# A nanobody against a Bacteroidota response regulator

The binder covers a patch of helices and adjoining loops on a response regulator transcription factor from Bacteroidota. This surface mixes hydrophobic side chains, including a tyrosine, with charged residues and exposed backbone. All structures and binding outcomes here are computed predictions, and none comes from an experiment.

Target sequence: MKNKRSGEKILIIEDDRELNRNIKEALVAENMQVETVYDGLLAERILSKSQFDCILLDINLPGKNGFDLAKDFRTHNIATPILMISAFSELEDKVHGYEMGADDYITKPFYMRELILKINSLIKRSQNIPVDLQENEIIIAHY

Starting nanobody: EVQLVESGGGVVQPGGSLRLSCVASRISVSRRWMAWYRQTPGNQRDWLATILRLGTLIYADSVKGRFTVSRDNAKNTVYLQMNSLRPEDTALYYCRDLLQDYWGQGTLVTVSS

Modelled complex:
């Protein structure tokens, strides 16, 4: 529990309704605030209006493909962690995700504990700011 | 405006080691996706290794265990440590900023008996 920020805000961008719900339930059990979206164009609009501590981004989305969404998002925001989710496990697919600005990549099927560990690691590393971060007070400085 | 300058290439015997450097200007290598590639004549550039914005290291199978990517934020430099070099590692080596698609000019590594 120490050093865990209450209420980290997560956006899940995943069109599989059952998977999206299962991820949401697991993250809420970890005391995270979760928003969900099922469509790439809607996700793009939400990202323009709201800030998140981590984005979970499926590659195969209706509307706008997850690679394109990440690439476009990175033209304006390089600070927010992106964890890509994909059925494709080839190294080439992972490298392509990193080229679009992903910070990590998880392949389906995955263990929920693996997902949670990756999210926490990304948030922690992105919050490693020289400005003092107190356990009960956290100020995010984005570069 | 952005410049990436590779150095550290040279001639080395099989089994030897070299450390390549990529010094960046007008961008900070910290909090960026930086990668190394190599190219032999007549072929496309081959991806070798990436250091992600938050520090995760990813390697191509052909170099895993022999090559190590790292960065020194104070010197604004990305390194490729190459060990156990083989003749097939002979190539022109490039540094790349993945997000902005900037490339260096390359540094030549020759591995020969």
């Amino acid at each position: 529990m120490k050093n865990k920020r209450s209420g980290e805000k997560i956006l899940i961008i995943e069109d599989d309704r059952e998977l999206n719900r299962n991820i949401k339930e697991a993250l809420v059990a970890e005391n995270m605030q979760v928003e969900t979206v099922y469509d790439g164009l809607l996700a793009e609009r939400i990202l323009s209006k709201s800030q998140f501590d981590c984005i979970l981004l499926d590659i195969n989305l209706p509307g706008k493909n997850g690679f394109d969404l990440a690439k476009d998002f990175r033209t304006h925001n390089i600070a927010t962690p992106i964890l890509m989710i994909s059925a494709f496990s080839e190294l080439e697919d992972k490298v392509h995700g990193y080229e679009m600005g992903a910070d990590d990549y998880i392949t389906k099927p995955f263990y929920m504990r693996e997902l949670i560990l990756k999210i926490n690691s990304l948030i922690k590393r992105s919050q490693n700011i020289p400005v003092d971060l107190q356990e009960n007070e956290i100020i995010i400085a984005h570069y | 405006e952005v410049q990436l300058v590779e150095s550290g290439g040279g001639v080395v015997q099989p089994g030897g080691s070299l450390r390549l450097s990529c010094v960046a200007s007008r961008i900070s290598v910290s909090r960026r996706w930086m990668a190394w590639y190599r190219q032999t004549p007549g072929n496309q550039r081959d991806w070798l290794a990436t250091i992600l914005r938050l520090g995760t290291l990813i390697y191509a199978d052909s170099v895993k265990g022999r090559f190590t990517v790292s960065r020194d934020n104070a010197k604004n430099t990305v390194y490729l440590q190459m060990n156990s070099l083989r003749p097939e590692d002979t190539a022109l080596y490039y540094c790349r900023d993945l997000l902005q698609d900037y490339w260096g000019q390359g540094t030549l590594v020759t591995v020969s008996s």

Numbering is sequential along each chain and follows no antibody scheme. At the start, the binder's CDR2 lies against target Y98, D103 and R125, and CDR1 reaches target R74 and I129. CDR3 and framework Y37 meet target E99, while framework W47 covers target L91 and V95. Each step edits the binder that is the running best and is compared with it.

## CDR2 and the flanking loops

The first step is L54F. The leucine rests against target D103, L122 and R125, with a backbone hydrogen bond to R125. Computed binding goes up, and the edit is kept. The phenylalanine retains that bond and lies on target L122, R125 and S126. The pose shifts, and binder W33 stops packing against target A102 while binder T56 loses its hydrogen bond to target R125. The broader ring may cover this helix better.

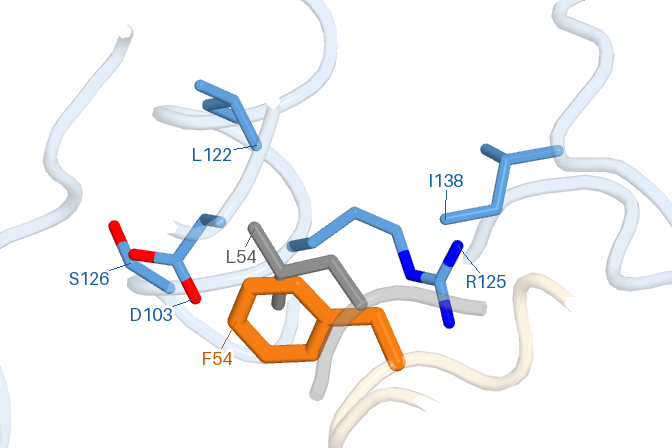
L54F beside target D103, L122, R125 and S126, with the old side chain gray, the new one orange and target residues blue. Dashes in these pictures mark polar contacts in a single prediction; the text follows the consensus of the predictions, so the two can differ.

R53N and I58M come together. Binder R53 forms a salt bridge with target D103 and hydrogen bonds to the backbone of target I78 and A79, close to the like charge of target R74. Binder I58 touches target Y98. The result is a large predicted loss, and both edits are dropped. The variant has no reliable pose. Asparagine is probably too short to replace arginine's bonds, though I58M may contribute.

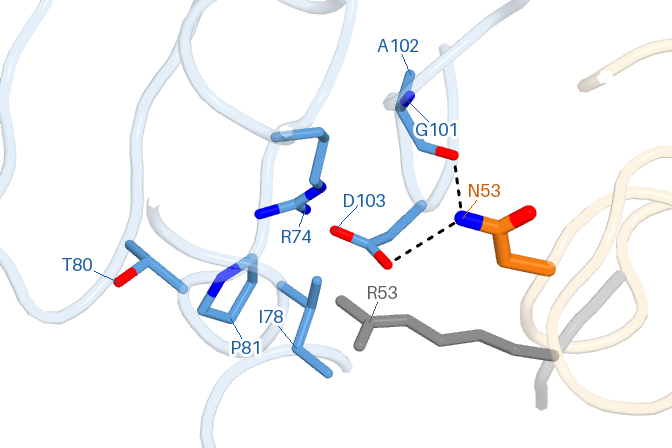
R53N among target R74, I78 and D103.

Next are R31L in CDR1, where the arginine grazes target N128, and L99I in CDR3, where the leucine contacts target I78. The pair is superior by the score and is carried forward. In a shifted pose, L31 sits on target I129 and I99 on target R74. A hydrophobic partner for target I129 plausibly helps, but neither edit is tested alone.

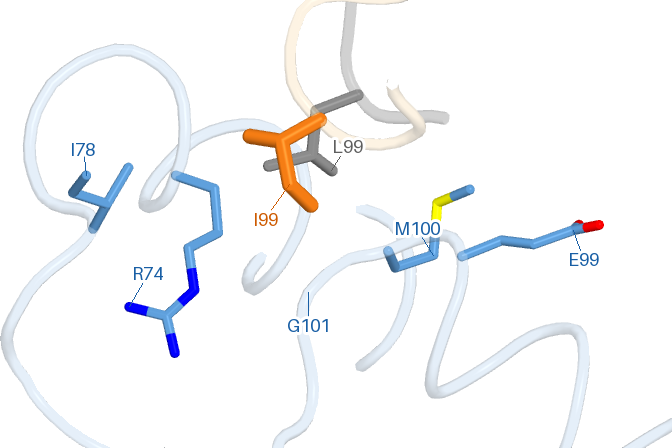
L99I near target R74, I78 and E99.

L52K replaces a CDR2 leucine that leans on target Y98. Predicted affinity is far lower, so the leucine stays. No dependable complex emerges. A long, charged side chain probably fits poorly against the tyrosine, where it would have to shed water.

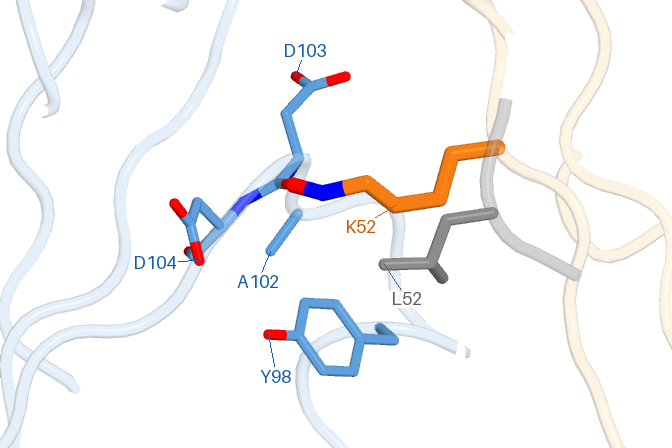
L52K beside target Y98, A102 and D103.

## CDR1 and the contacts around target R74

S28M and W33F both alter CDR1. The serine only brushes target L133, whereas the tryptophan lies against target R74 and G101 and hydrogen bonds to the backbone of target A102. Computed binding goes down sharply, and the pair is discarded. The binder's placement becomes uncertain. Phenylalanine lacks the ring NH that donates the hydrogen bond, a likely cause, although S28M cannot be excluded.

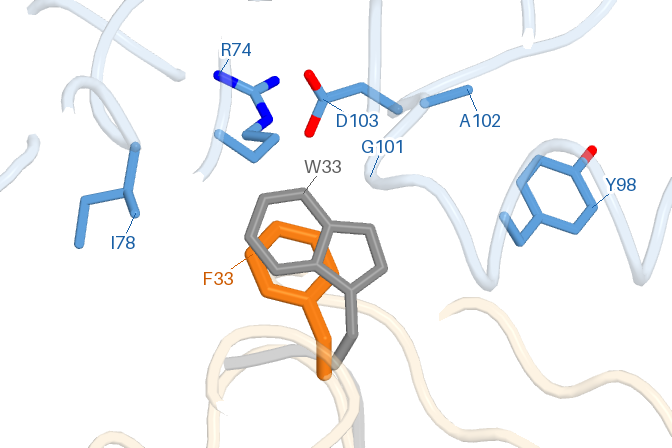
W33F laid onto the earlier design's pose, with target R74, G101 and A102.

I58V shortens a side chain on target Y98, while I99L restores the starting residue at a position touching target R74. This step is predicted to be about neutral, and the running best is unchanged. V58 still meets target Y98, and L99 contacts target R74 and I78. Both sites appear to tolerate similar aliphatic residues.

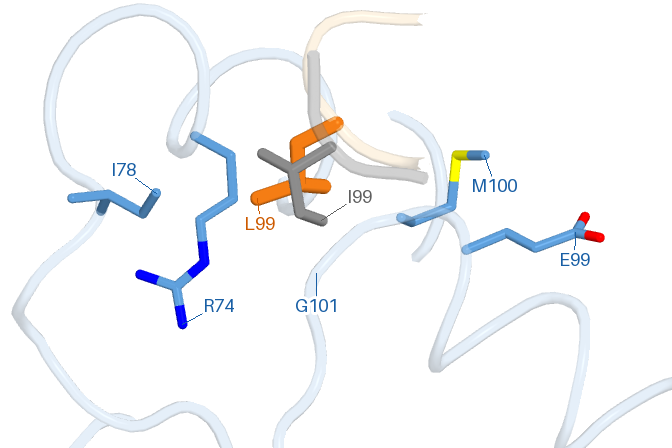
I99L next to target R74 and I78.

## CDR2 at target D103 and Y98

R53S, F54Q and I58F change CDR2 together. The arginine bonds to target D103 and the loop backbone, the phenylalanine covers target L122, R125 and I129, and the isoleucine meets target Y98. The combination is far inferior by the score and is set aside. It yields no trustworthy pose. Losing both a salt bridge and an aromatic contact could explain this, but the effects cannot be separated.

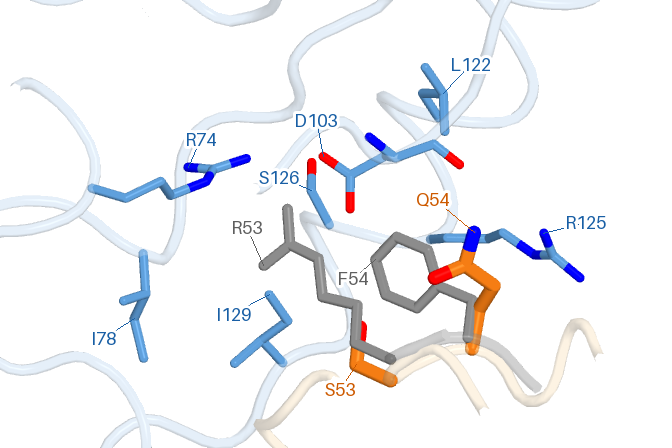
R53S and F54Q laid onto the earlier design's pose, near target I78, D103, L122 and R125.

R53H alone replaces the arginine that links target D103 with the backbone of target I78 and A79. It is predicted to be strongly deleterious, and R53 remains. The histidine variant cannot be placed with confidence. This single edit shows that the arginine matters, presumably because histidine has neither its reach nor its steady positive charge.

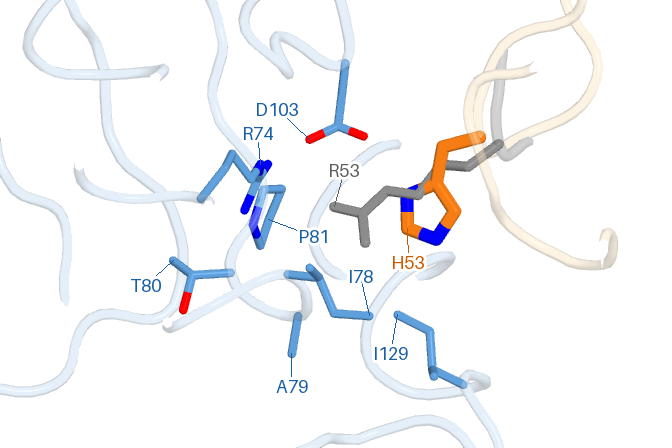
R53H laid onto the earlier design's pose, with target I78, A79 and D103.

Another step combines R32H, L52I and Q100S. Binder R32 skims target I78, L52 rests on target Y98, and Q100 in CDR3 has no consistent partner. Predicted affinity is lower, and none is kept. H32 still skims target I78, S100 stays free, and I52 touches target Y98 and D103. Binder W33 also gains target Y98, and F54 gains target D103. These added contacts do not explain the loss.

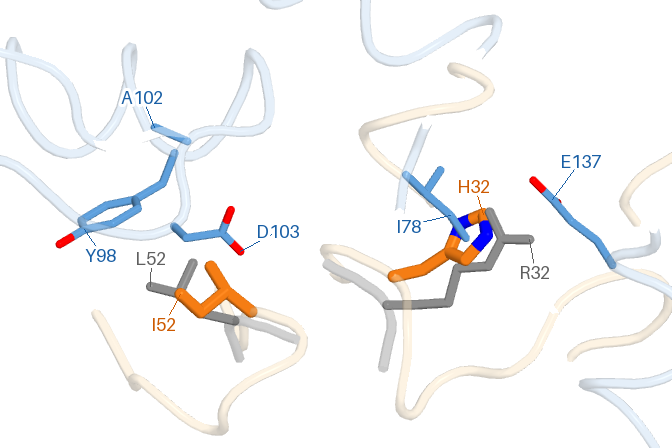
L52I and R32H with target I78, Y98 and D103.

R32L and L52F revisit the light contact with target I78 and the packing against target Y98, respectively. A large predicted loss follows, leaving the running best in place. There is no convincing pose to inspect, but a bulky ring at position 52 may crowd the tyrosine.

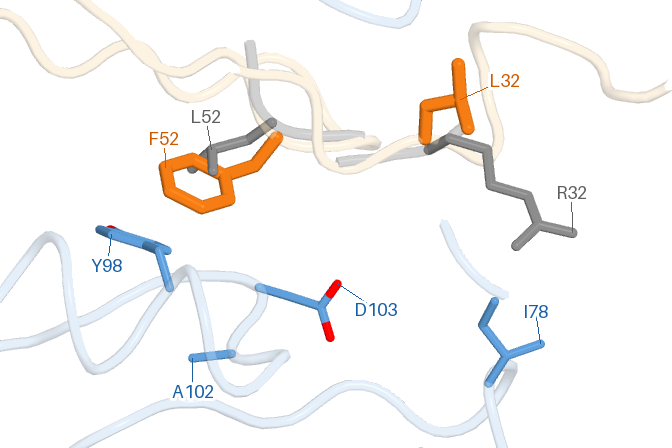
L52F and R32L near target I78, Y98 and A102.

L52A changes the same leucine on target Y98, together with T56G at a CDR2 threonine that now has no stable contact. Predicted affinity is higher, and both edits join the running best. A52 still touches target Y98, and G56 remains free. Binder W33 gains packing with target Y98 and A102, and F54 with target D103. A small residue at 52 may let its neighbours settle closer, which fits the losses with lysine, isoleucine and phenylalanine. However, similar contacts appear in the L52I variant, and glycine's flexibility may also matter.

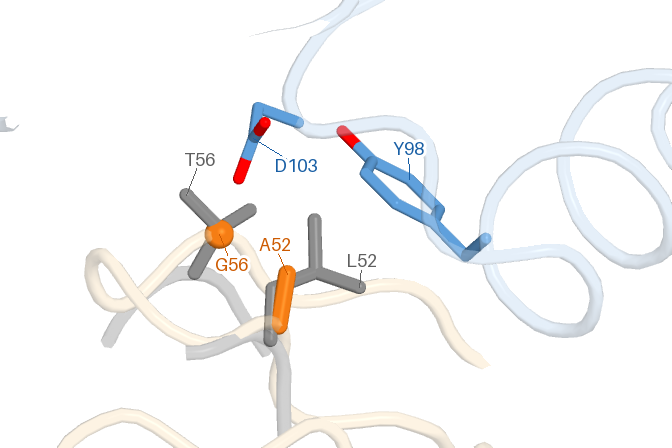
L52A and T56G with target Y98 and D103.

## CDR3 and the helix bearing target E99

L98V and Q100F alter CDR3, where the leucine contacts target E99 and the glutamine just reaches target N136. The pair is inferior by the score and is not retained. V98 keeps target E99, and F100 lies against target I78 and A141. The contacts offer no clear reason for the decline.

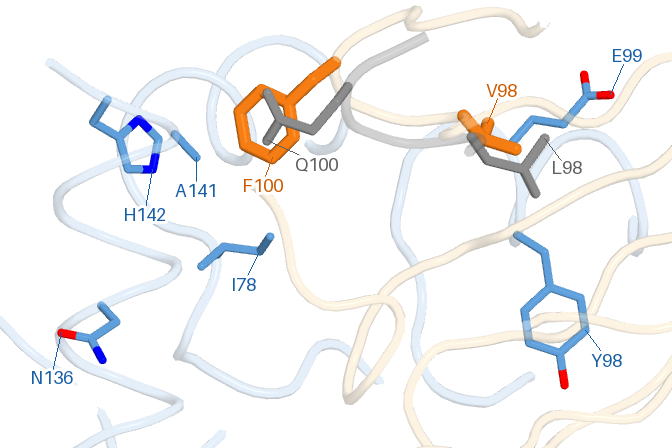
Q100F and L98V with target I78, E99, N136 and A141.

R53E reverses the charge that pairs with target D103, and L98Y enlarges the residue on target E99. Computed binding goes down steeply, and both are dropped. No pose is well supported. Repulsion between glutamate and target D103 is a likely contributor, consistent with the large predicted loss whenever R53 is replaced. The tyrosine's share is unknown.

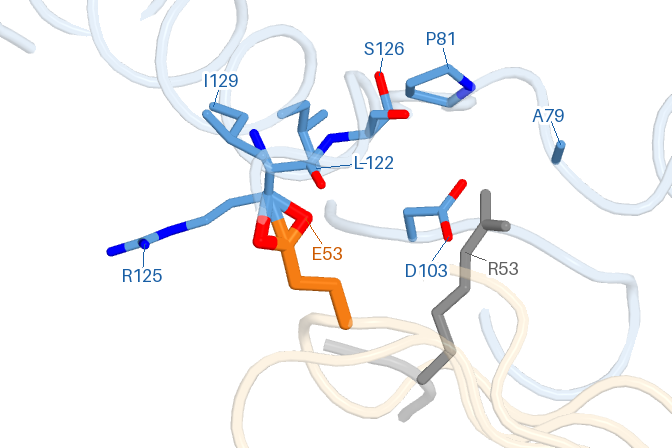
R53E near target A79, P81 and D103.

I58T and L98P are tried together. The isoleucine now spans target K94, V95 and Y98, and the leucine meets target E99. The step is predicted to be deleterious, so neither edit stays. T58 retains only target Y98, P98 scarcely reaches target E99, and binder W47 loses target L91. Binder R53 gains target I129 and I99 gains target M100, but thinner packing along the helix probably outweighs these additions.

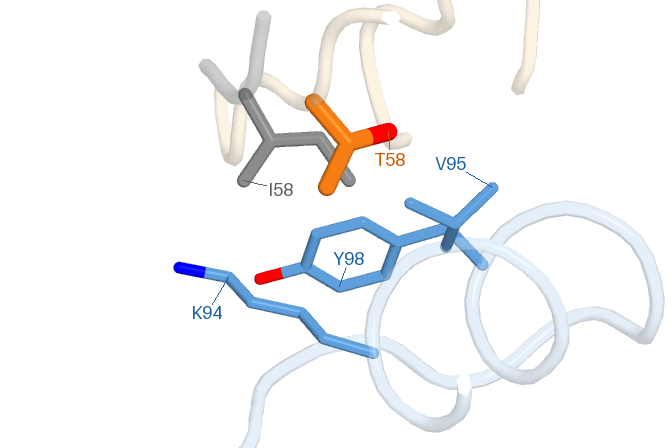
I58T beside target K94, V95 and Y98.

S28D, I58L and Y102I span all three CDRs. The serine grazes target I138, the isoleucine lies on target K94, V95 and Y98, and the tyrosine has no lasting contact. The outcome is a predicted gain, and all three are kept. L58 holds the isoleucine's partners and adds target L91, while D28 and I102 make no steady contact. Binder R53 loses its hydrogen bond to target A79. Wider coverage of the helix is a plausible reason for the gain, though I58L is not isolated.

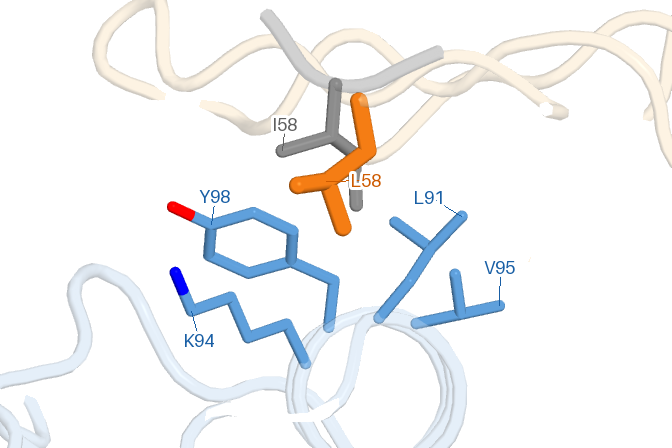
I58L beside target L91, K94, V95 and Y98.

## The whole interface

The overall best design carries S28D, R31L, L52A, L54F, T56G, I58L, L99I and Y102I. It is far superior to the start by the score, and its interface is predicted with moderate confidence.

Final nanobody: EVQLVESGGGVVQPGGSLRLSCVASRIDVSLRWMAWYRQTPGNQRDWLATIARFGGLLYADSVKGRFTVSRDNAKNTVYLQMNSLRPEDTALYYCRDLIQDIWGQGTLVTVSS

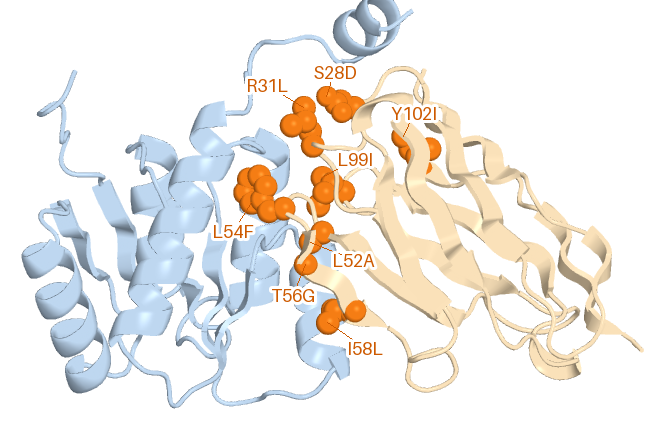
The final complex, with the target pale blue, the binder pale orange and side chains that differ from the start as orange spheres.

The predictions favor arginine at binder position 53, reaching target D103 and the backbone of target I78, and phenylalanine at 54, against the target's L122 to I129 stretch. Single edits support both choices. Combined edits suggest tryptophan at 33 for the backbone of target A102, a small residue at 52 against target Y98, and leucines at 31, 58 and 98 for target I129 and the helix from target L91 to E99. Framework Y37 and W47 also contact that helix but are never edited.

The changes to avoid, by these predictions, are replacing R53 and putting lysine or added bulk at 52. With less certainty, the same goes for removing the hydrogen bond donor at 33 and thinning the hydrophobic contacts at 58 and 98.